The target is an SRPBCC family protein from Alphaproteobacteria.

Target sequence: MREIVLSSYLNAPLDRIWTEVQRPELLSFVARPIVEFSPVVPSSFPEAWEAGDYIVSMAWRGIVPLGRQTISISHPEAPSGTRQLRDNGHSAMIKRWDHLITLELDGSGTRYTDRVAIEAGILTLPVARFAESFYAHRQRRWQKLVDSDFDYGIA

Starting nanobody, numbered sequentially rather than by an antibody scheme: QVQLVESGGGLVQAGGSLRLSCAASGFTFGIDDMGWYRQAPGKEREFVAAIEWFFDVTYYADSVKGRFTISRDNAKNTVYLQMNSLKPEDTAVYYCAVAALEEGYISFQYTYWGQGTQVTVSS

The two are predicted to dock like this:
Amino acid sequence: MREIVLSSYLNAPLDRIWTEVQRPELLSFVARPIVEFSPVVPSSFPEAWEAGDYIVSMAWRGIVPLGRQTISISHPEAPSGTRQLRDNGHSAMIKRWDHLITLELDGSGTRYTDRVAIEAGILTLPVARFAESFYAHRQRRWQKLVDSDFDYGIA
Amino acid sequence: QVQLVESGGGLVQAGGSLRLSCAASGFTFGIDDMGWYRQAPGKEREFVAAIEWFFDVTYYADSVKGRFTISRDNAKNTVYLQMNSLKPEDTAVYYCAVAALEEGYISFQYTYWGQGTQVTVSS
């Protein structure tokens, strides 16, 4: 098993970041253009994530089908002044892709952390390298979203 | 130590093209992305374009979209900026910059900068 921990500072209040991270639209925005997610079961996403399982289809660069994945949402108890969102994902090839987002107050802004535990057998190291780059990309997308005052329409 | 060397600047008439190069050396550890900034006399340095290391995702300032193209040659550790349809307002010193990952923390601040190359677009 490999664990990836990446953090950055977001120049927006914690409650605002918490509201945005609850949106399935946020997932699409931060993954673009690397991976595109489409809802399968249920056939549409809620306005905000609810605890439970979501079956999605994925397309690499929006073109090459990557198959289906289960997104398993929960909201763990968090210490005062923090918020946590968990996606305990999995697929047939990747036994564990357990993702914990932690938000903490940092002055007037937010310390955003992605913690990801990966188990993929002999593929664990290359999958973990991909994941590290993917989550770094996601955090760069967060920066762009915050800098644009949460304009999801930007590229 | 990290060194960034820009080249390819010069004088060109409006409507013309130039290709800038930035060769990077002295890296010991990973790079998050490489980018181009520019600074005209009496103005603040402004973002032009960037390319992300692993996925080659590109970003452009609105003022250059459709005219400038950033690309990368991983084998040469070099980033390029192809500038087409140049305008007098593109006149500036162009700087290459690199952002580096530091032990699981990403500041999104460019840590290393080149000396710059002058681009002058005459009307």

All structures and binding outcomes below are computed predictions, not measurements.

Round 1 is D32L/F54H/Y59F, and carrying it, the binder is predicted to attach less firmly than the starting design. Originally, binder D32 forms a salt bridge with target R140, F54 rests against target F130 and S133, and Y59 lies along target R140 and K144. The variant cannot be placed reliably. Losing the charge pair or making position 54 more polar could each be responsible. The starting design remains the incumbent.

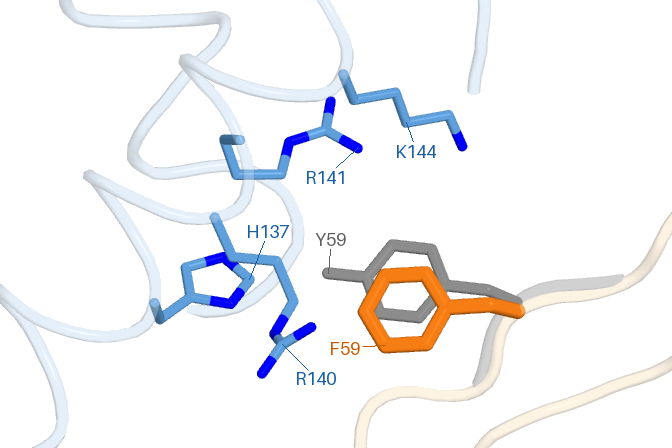
Y59F overlaid on the earlier pose near target H137, R140, R141 and K144, with the old side chain gray, the new one orange and target residues blue. Dashes in these pictures mark polar contacts in a single prediction; some don't hold up in repeat predictions, and the text doesn't count them.

Following E52G/F55H/Y105R in round 2, the binder is expected to bind less tightly. In the incumbent, E52 hydrogen-bonds to target H137, F55 sits among target I34, F130 and F134, and Y105 hydrogen-bonds to target R111. No dependable pose emerges, and each replacement is suspect: glycine deletes a hydrogen-bonding side chain, histidine brings polarity to a greasy patch, and arginine would face another arginine. None is kept.

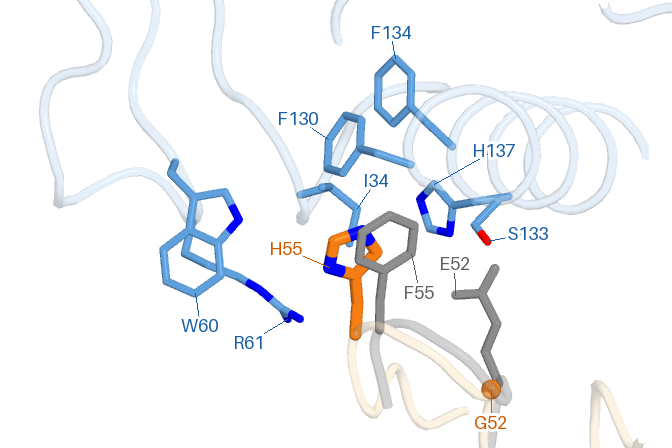
F55H and E52G overlaid on the earlier pose near target I34, F130, F134 and H137.

Round 3 brings G30T/V57I/Y105E, and the predicted effect is a far tighter hold. Binder Y105 leaned on target S7, S8 and R111, whereas E105 forms a salt bridge with R111, plausibly a better match for that positive charge. I57 keeps the valine's contacts with target P33 and I34 but leaves H137, and T30 just grazes target R129. Elsewhere, binder L101 gains contact with target E132 and Y59 loses target K144. The credit cannot be divided, and all three replacements enter the incumbent.

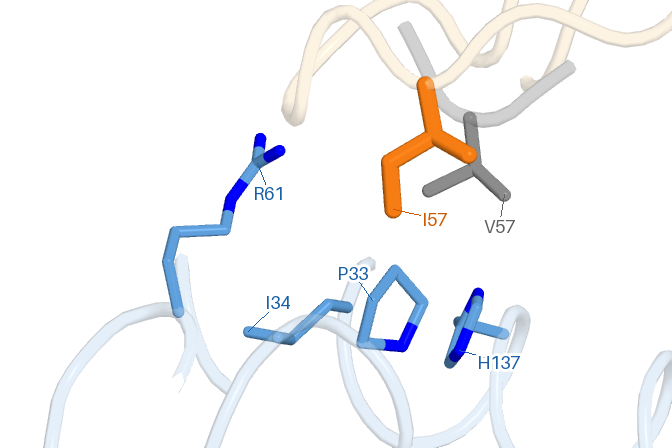
V57I beside target P33, I34, R61 and H137.

In round 4, the modeled complex suggests that L101I/E103R/I106V tightens binding relative to the incumbent. All three sit in CDR3. Binder residue 101 trades contact with target E132 for A136, a small nonpolar surface that may suit isoleucine. V106 does what I106 did, touching target L6, A136 and Q139 and pairing its backbone with that of target S7. Residue 103 makes no lasting contact before or after. The contacts explain little of the gain, but the set is carried forward.

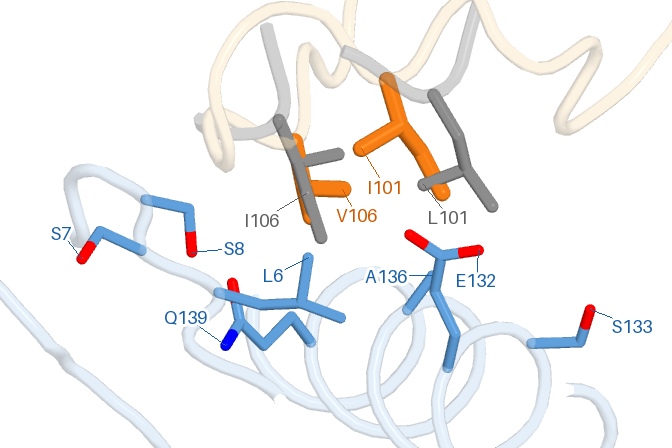
I106V and L101I with target L6, S7, E132, A136 and Q139.

Round 5 tries E52G/I57V/G104M, and judged against the incumbent, its predicted hold is far looser. Binder E52 had hydrogen-bonded to target H137, I57 had covered target P33 and I34, and G104 had paired backbone to backbone with target S7. With no trustworthy pose, we can only infer that removing the glutamate, trimming residue 57 or crowding the strand pairing with methionine does harm. The incumbent stays.

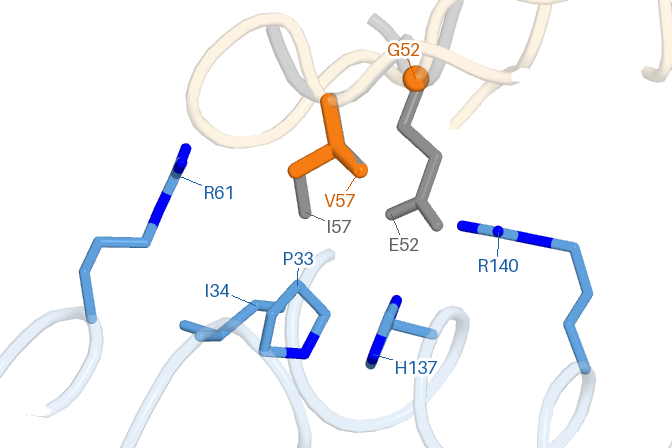
I57V and E52G overlaid on the earlier pose near target P33, I34 and H137.

Carrying F54Y/F55N/I101V in round 6, the binder is expected to attach far less firmly. The incumbent's F54 lies against target R129, F130 and S133, its F55 nestles among target I34, W60, F130, S133 and F134, and its I101 meets target A136. The variant's placement is uncertain. A small polar asparagine seems a poor substitute in that aromatic cluster, although the other two replacements may contribute. The set is dropped.

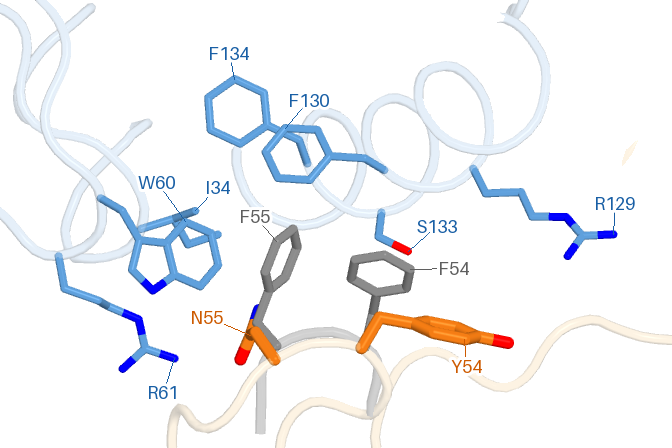
F55N and F54Y overlaid on the earlier pose near target I34, W60, R129, F130 and F134.

Following E52L alone in round 7, the binder is predicted to bind far less tightly, and it no longer has a well-defined pose. Here the loss belongs to one position. Binder E52 both touches target H137 and hydrogen-bonds to it. Leucine offers comparable bulk, but its side chain cannot form that bond, which suggests that the polar interaction is what matters. E52 stays.

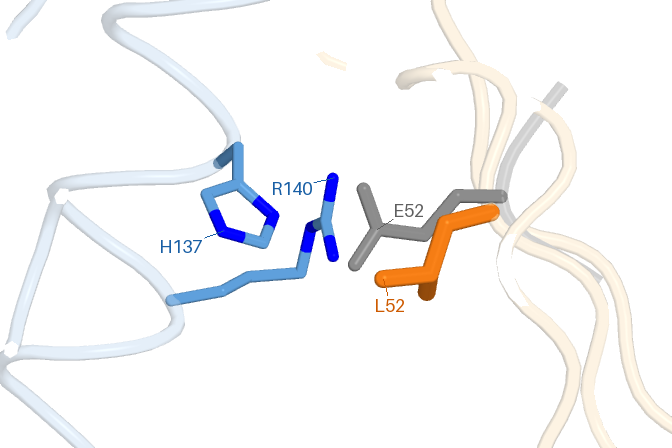
E52L overlaid on the earlier pose near target H137 and R140.

Round 8 makes the single replacement A100P, and the computed effect is a far looser hold. Neither alanine nor proline at this CDR3 position makes steady contact with the target, so contacts do not explain the result. Proline restricts the backbone and removes an amide hydrogen, which might disturb the loop that presents binder residues 101 to 106. Alanine is retained.

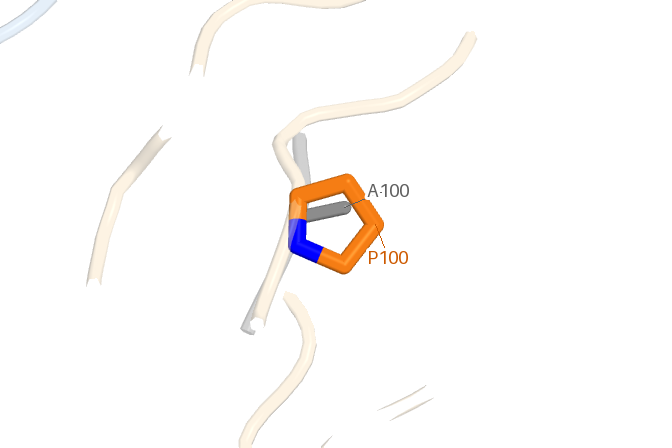
A100P, with no target residue close enough to draw.

For round 9, the modeled complex suggests that F108G tightens binding. Binder F108 had pressed against target S8, Q139, R140 and Q143, while glycine only brushes the last two. The backbone of binder V106 gains a hydrogen bond to target Q143, and that of F55 loses its bond to target R61. Perhaps removing the ring lets CDR3 settle more comfortably, so a side chain with many contacts need not be helping. G108 joins the incumbent.

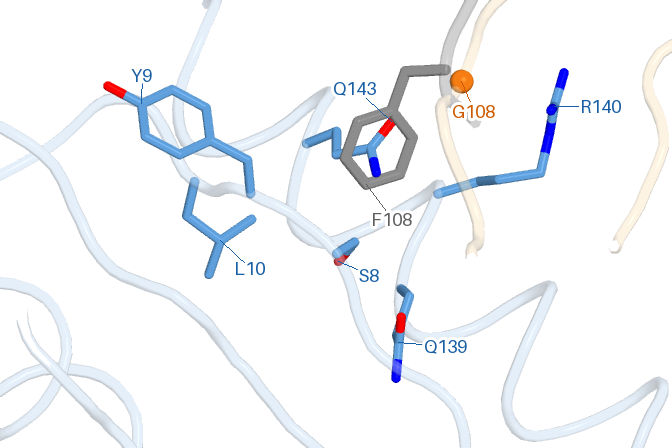
F108G with target S8, Q139, R140 and Q143.

Round 10 is E52Y/I57T/S107N, whose predicted hold is far looser than the incumbent's. Tyrosine puts a bulky ring where binder E52 bonded to target H137, and threonine adds a hydroxyl where I57 met the nonpolar target P33 and I34. Binder S107 had only skimmed target Q143. No reliable pose is found. Given round 7, losing the glutamate could be explanation enough, and nothing is carried forward.

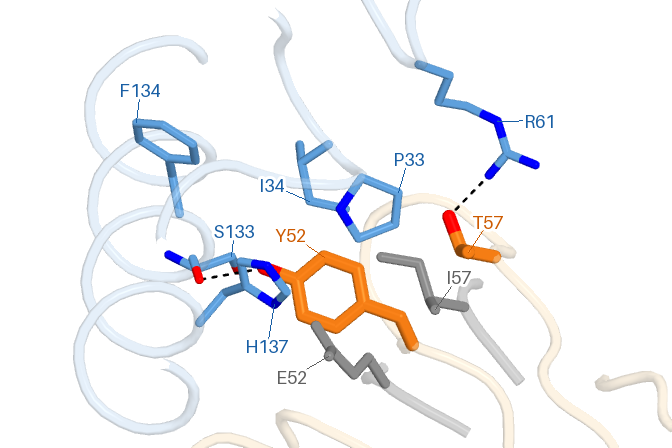
I57T and E52Y with target P33, I34, F134 and H137.

Carrying D32H/D33E/D56G in round 11, the binder is predicted to attach more firmly. In CDR1, H32 gives up the aspartate's salt bridge to target R140 and lies across target A136, H137 and R140. The longer E33 takes over the bridge, where D33 had hardly reached that arginine. G56 lightly touches target R61. Binder F55 also regains its backbone bond to target R61, I101 adds target E132, and the S107 backbone bonds to target R140. Covering more helix while preserving the charge pair may explain the gain, though no replacement is isolated. This becomes the incumbent.

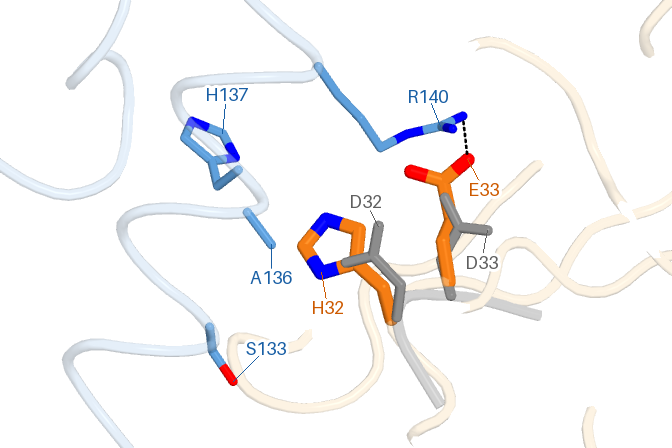
D32H and D33E with target S133, A136, H137 and R140.

Following H32R/F55A/V106T in round 12, the binder is expected to bind far less tightly. R32 brings a positive charge close to target R140. A55 keeps target I34 and the backbone bond to R61 but loses the aromatic cluster, and T106 only grazes target S7 and S8. The pose shifts, breaking binder G104's pairing with target S7 and E105's bridge to target R111. Repulsion and lost hydrophobic contact probably both count, and the incumbent stands.

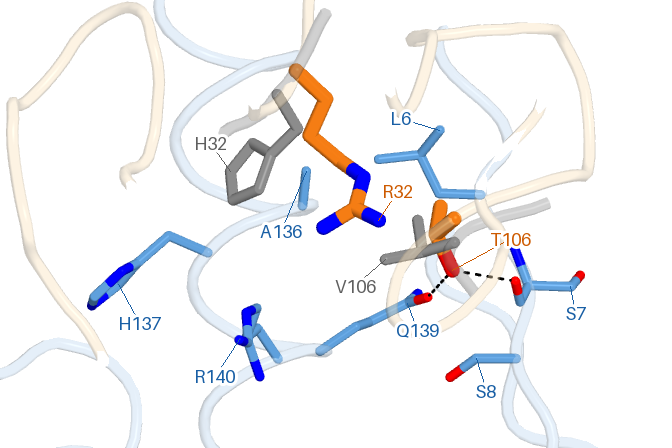
V106T and H32R with target L6, S7, A136, H137 and R140.

Round 13 introduces I57V/I101V/E105S, and the predicted effect is a much looser hold. Each side chain gets smaller. Binder V57 touches target P33 and H137 but loses I34, V101 leaves target A136 and scarcely reaches E132, and S105 has no charge to pair with target R111. In the shifted pose, binder H32 also leaves target H137 and R140. The missing salt bridge is a plausible cause, though inseparable from the lost packing. All three are discarded.

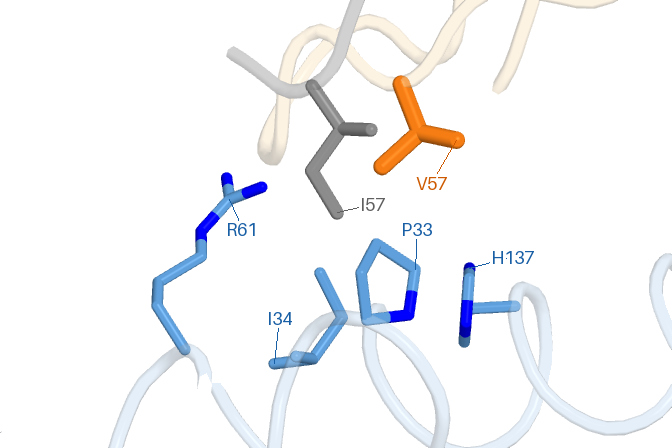
I57V beside target P33, I34, R61 and H137.

In round 14, the modeled complex suggests that I57F/E105D/S107P greatly loosens binding. Binder F57 still covers target P33 and I34 and adds R61. D105 keeps its charge but loses the bridge to target R111, perhaps because aspartate is too short, and P107 loses the backbone bond to target R140. As the pose moves, binder G104 parts from target S7 and V106 from target L6. A new salt bridge from binder R103 to target E132 evidently does not compensate, so the incumbent is unchanged.

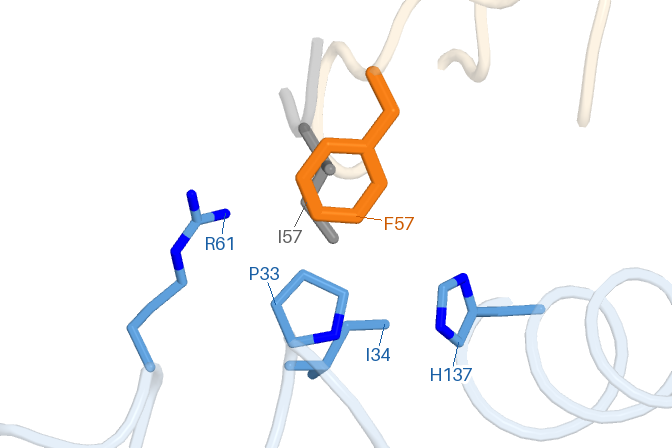
I57F beside target P33, I34, R61 and H137.

Round 15 tests T30Y/F54N/S107E, and against the incumbent its computed hold is far looser. Binder T30 had only a glancing contact with target E132, F54 covered target R129, F130 and S133, and S107 bonded through its backbone to target R140. The variant cannot be positioned with confidence. Losing the ring at 54 is a reasonable guess at the cause, but added bulk at 30 or charge at 107 could matter too. The set is rejected.

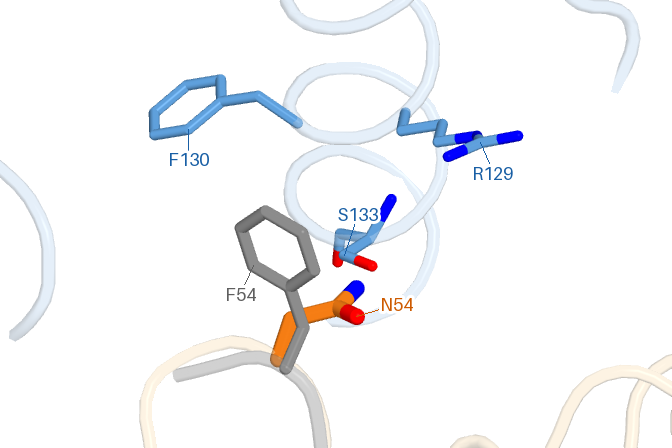
F54N overlaid on the earlier pose near target R129, F130 and S133.

Carrying F54L/G104L/V106I in round 16, the binder is predicted to attach far less firmly. The pose shifts, binder L54 retains only target S133, and residues 104 and 106 lose steady contact, including their backbone bonds to target S7. Isoleucine at 106 made that pairing in earlier designs, so suspicion falls more on the new side chain at 104 or the missing ring at 54. The incumbent stays.

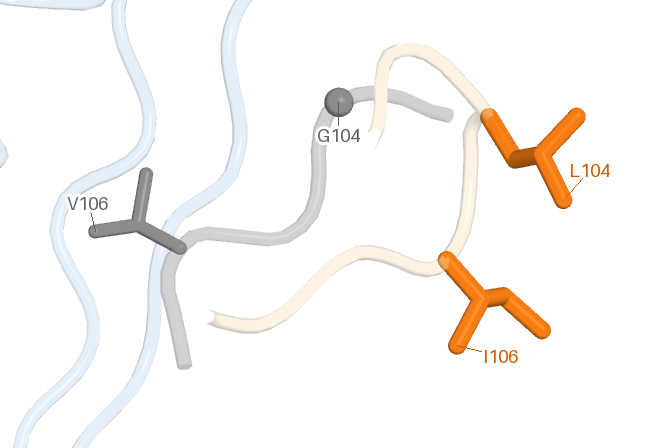
V106I and G104L, with the old binder overlaid on the new pose and no target residue near enough to draw.

Following F54K/G56A/A99G in round 17, the binder is expected to bind far less tightly. It adopts a different pose, in which K54 and A56 make no lasting contact and residue 99 brushes target I122 instead of R140. Lysine would be an awkward substitute for a ring lying beside target F130 and the positive R129, although exchanging glycine and alanine may also reshape the loops. None is adopted.

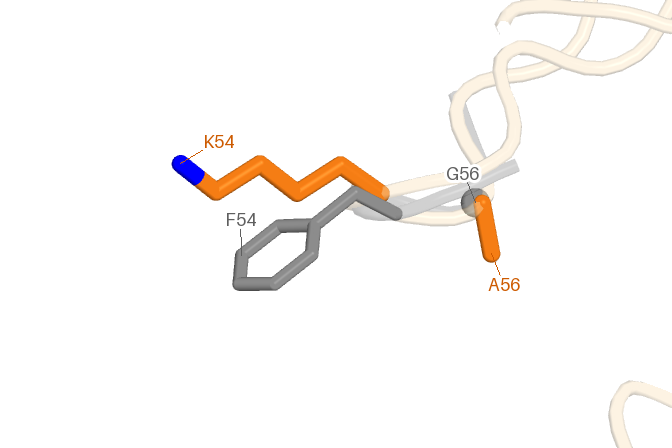
F54K and G56A, with the old binder overlaid on the new pose and no target residue near enough to draw.

Round 18 makes E52W/F55V/A99W, and the predicted effect is a far looser hold. Binder residue 52 loses the carboxylate that bonded to target H137, residue 55 loses the ring that met target W60, F130 and F134, and a large tryptophan replaces an alanine that just reached target R140. No reliable pose is available to separate these effects, and the incumbent is kept.

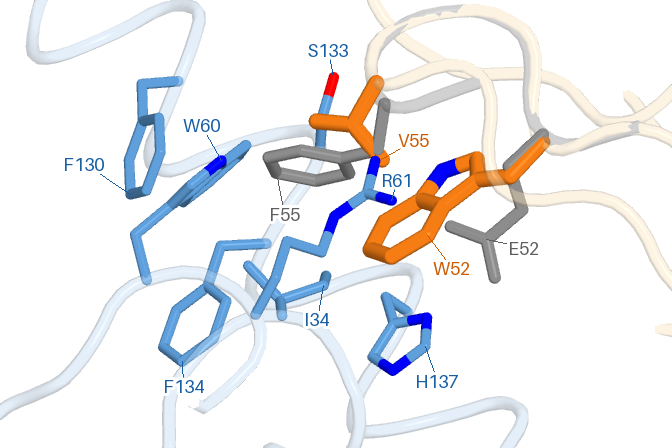
F55V and E52W overlaid on the earlier pose near target I34, W60, F130, F134 and H137.

The best design overall is the one from round 11: QVQLVESGGGLVQAGGSLRLSCAASGFTFTIHEMGWYRQAPGKEREFVAAIEWFFGITYYADSVKGRFTISRDNAKNTVYLQMNSLKPEDTAVYYCAVAAIERGEVSGQYTYWGQGTQVTVSS

It carries G30T/D32H/D33E/D56G/V57I/L101I/E103R/Y105E/I106V/F108G, has a confidently modeled interface, and is predicted to bind far more tightly than the start.

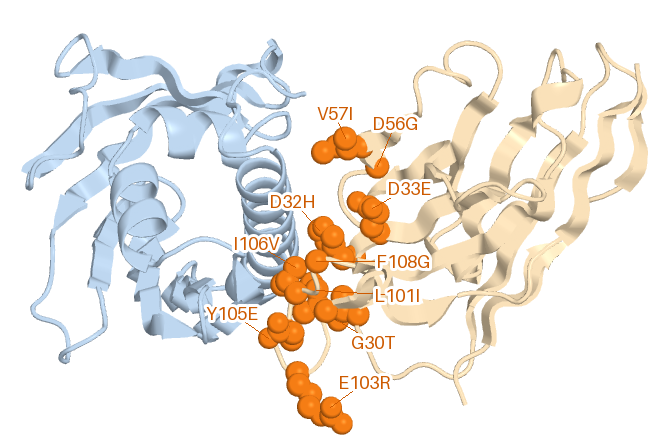
The whole final complex, with the target pale blue, the binder pale orange and side chains that differ from the start as orange spheres.

For this target, the predictions favor a CDR2 with phenylalanines at 54 and 55 against the surface around target F130, isoleucine at 57 over target P33 and I34, and glutamate at 52 bonding to target H137. Of these, only E52 is tested alone, and the others are inferred from combined replacements. The favored designs also pair target arginines with acids, binder E33 with target R140 and binder E105 with target R111, while binder H32 and I101 cover the helix around target A136. In CDR3, they keep glycine at 104 and a compact hydrophobic valine at 106, both pairing through the backbone with target S7, and glycine does better than phenylalanine at 108.

The predictions argue most directly against leucine at binder position 52 and proline at 100. With less certainty, they also disfavor small or polar residues at 54 and 55, bulk at 104, a short or positive side chain at 105, and a positive charge at 32 facing target R140.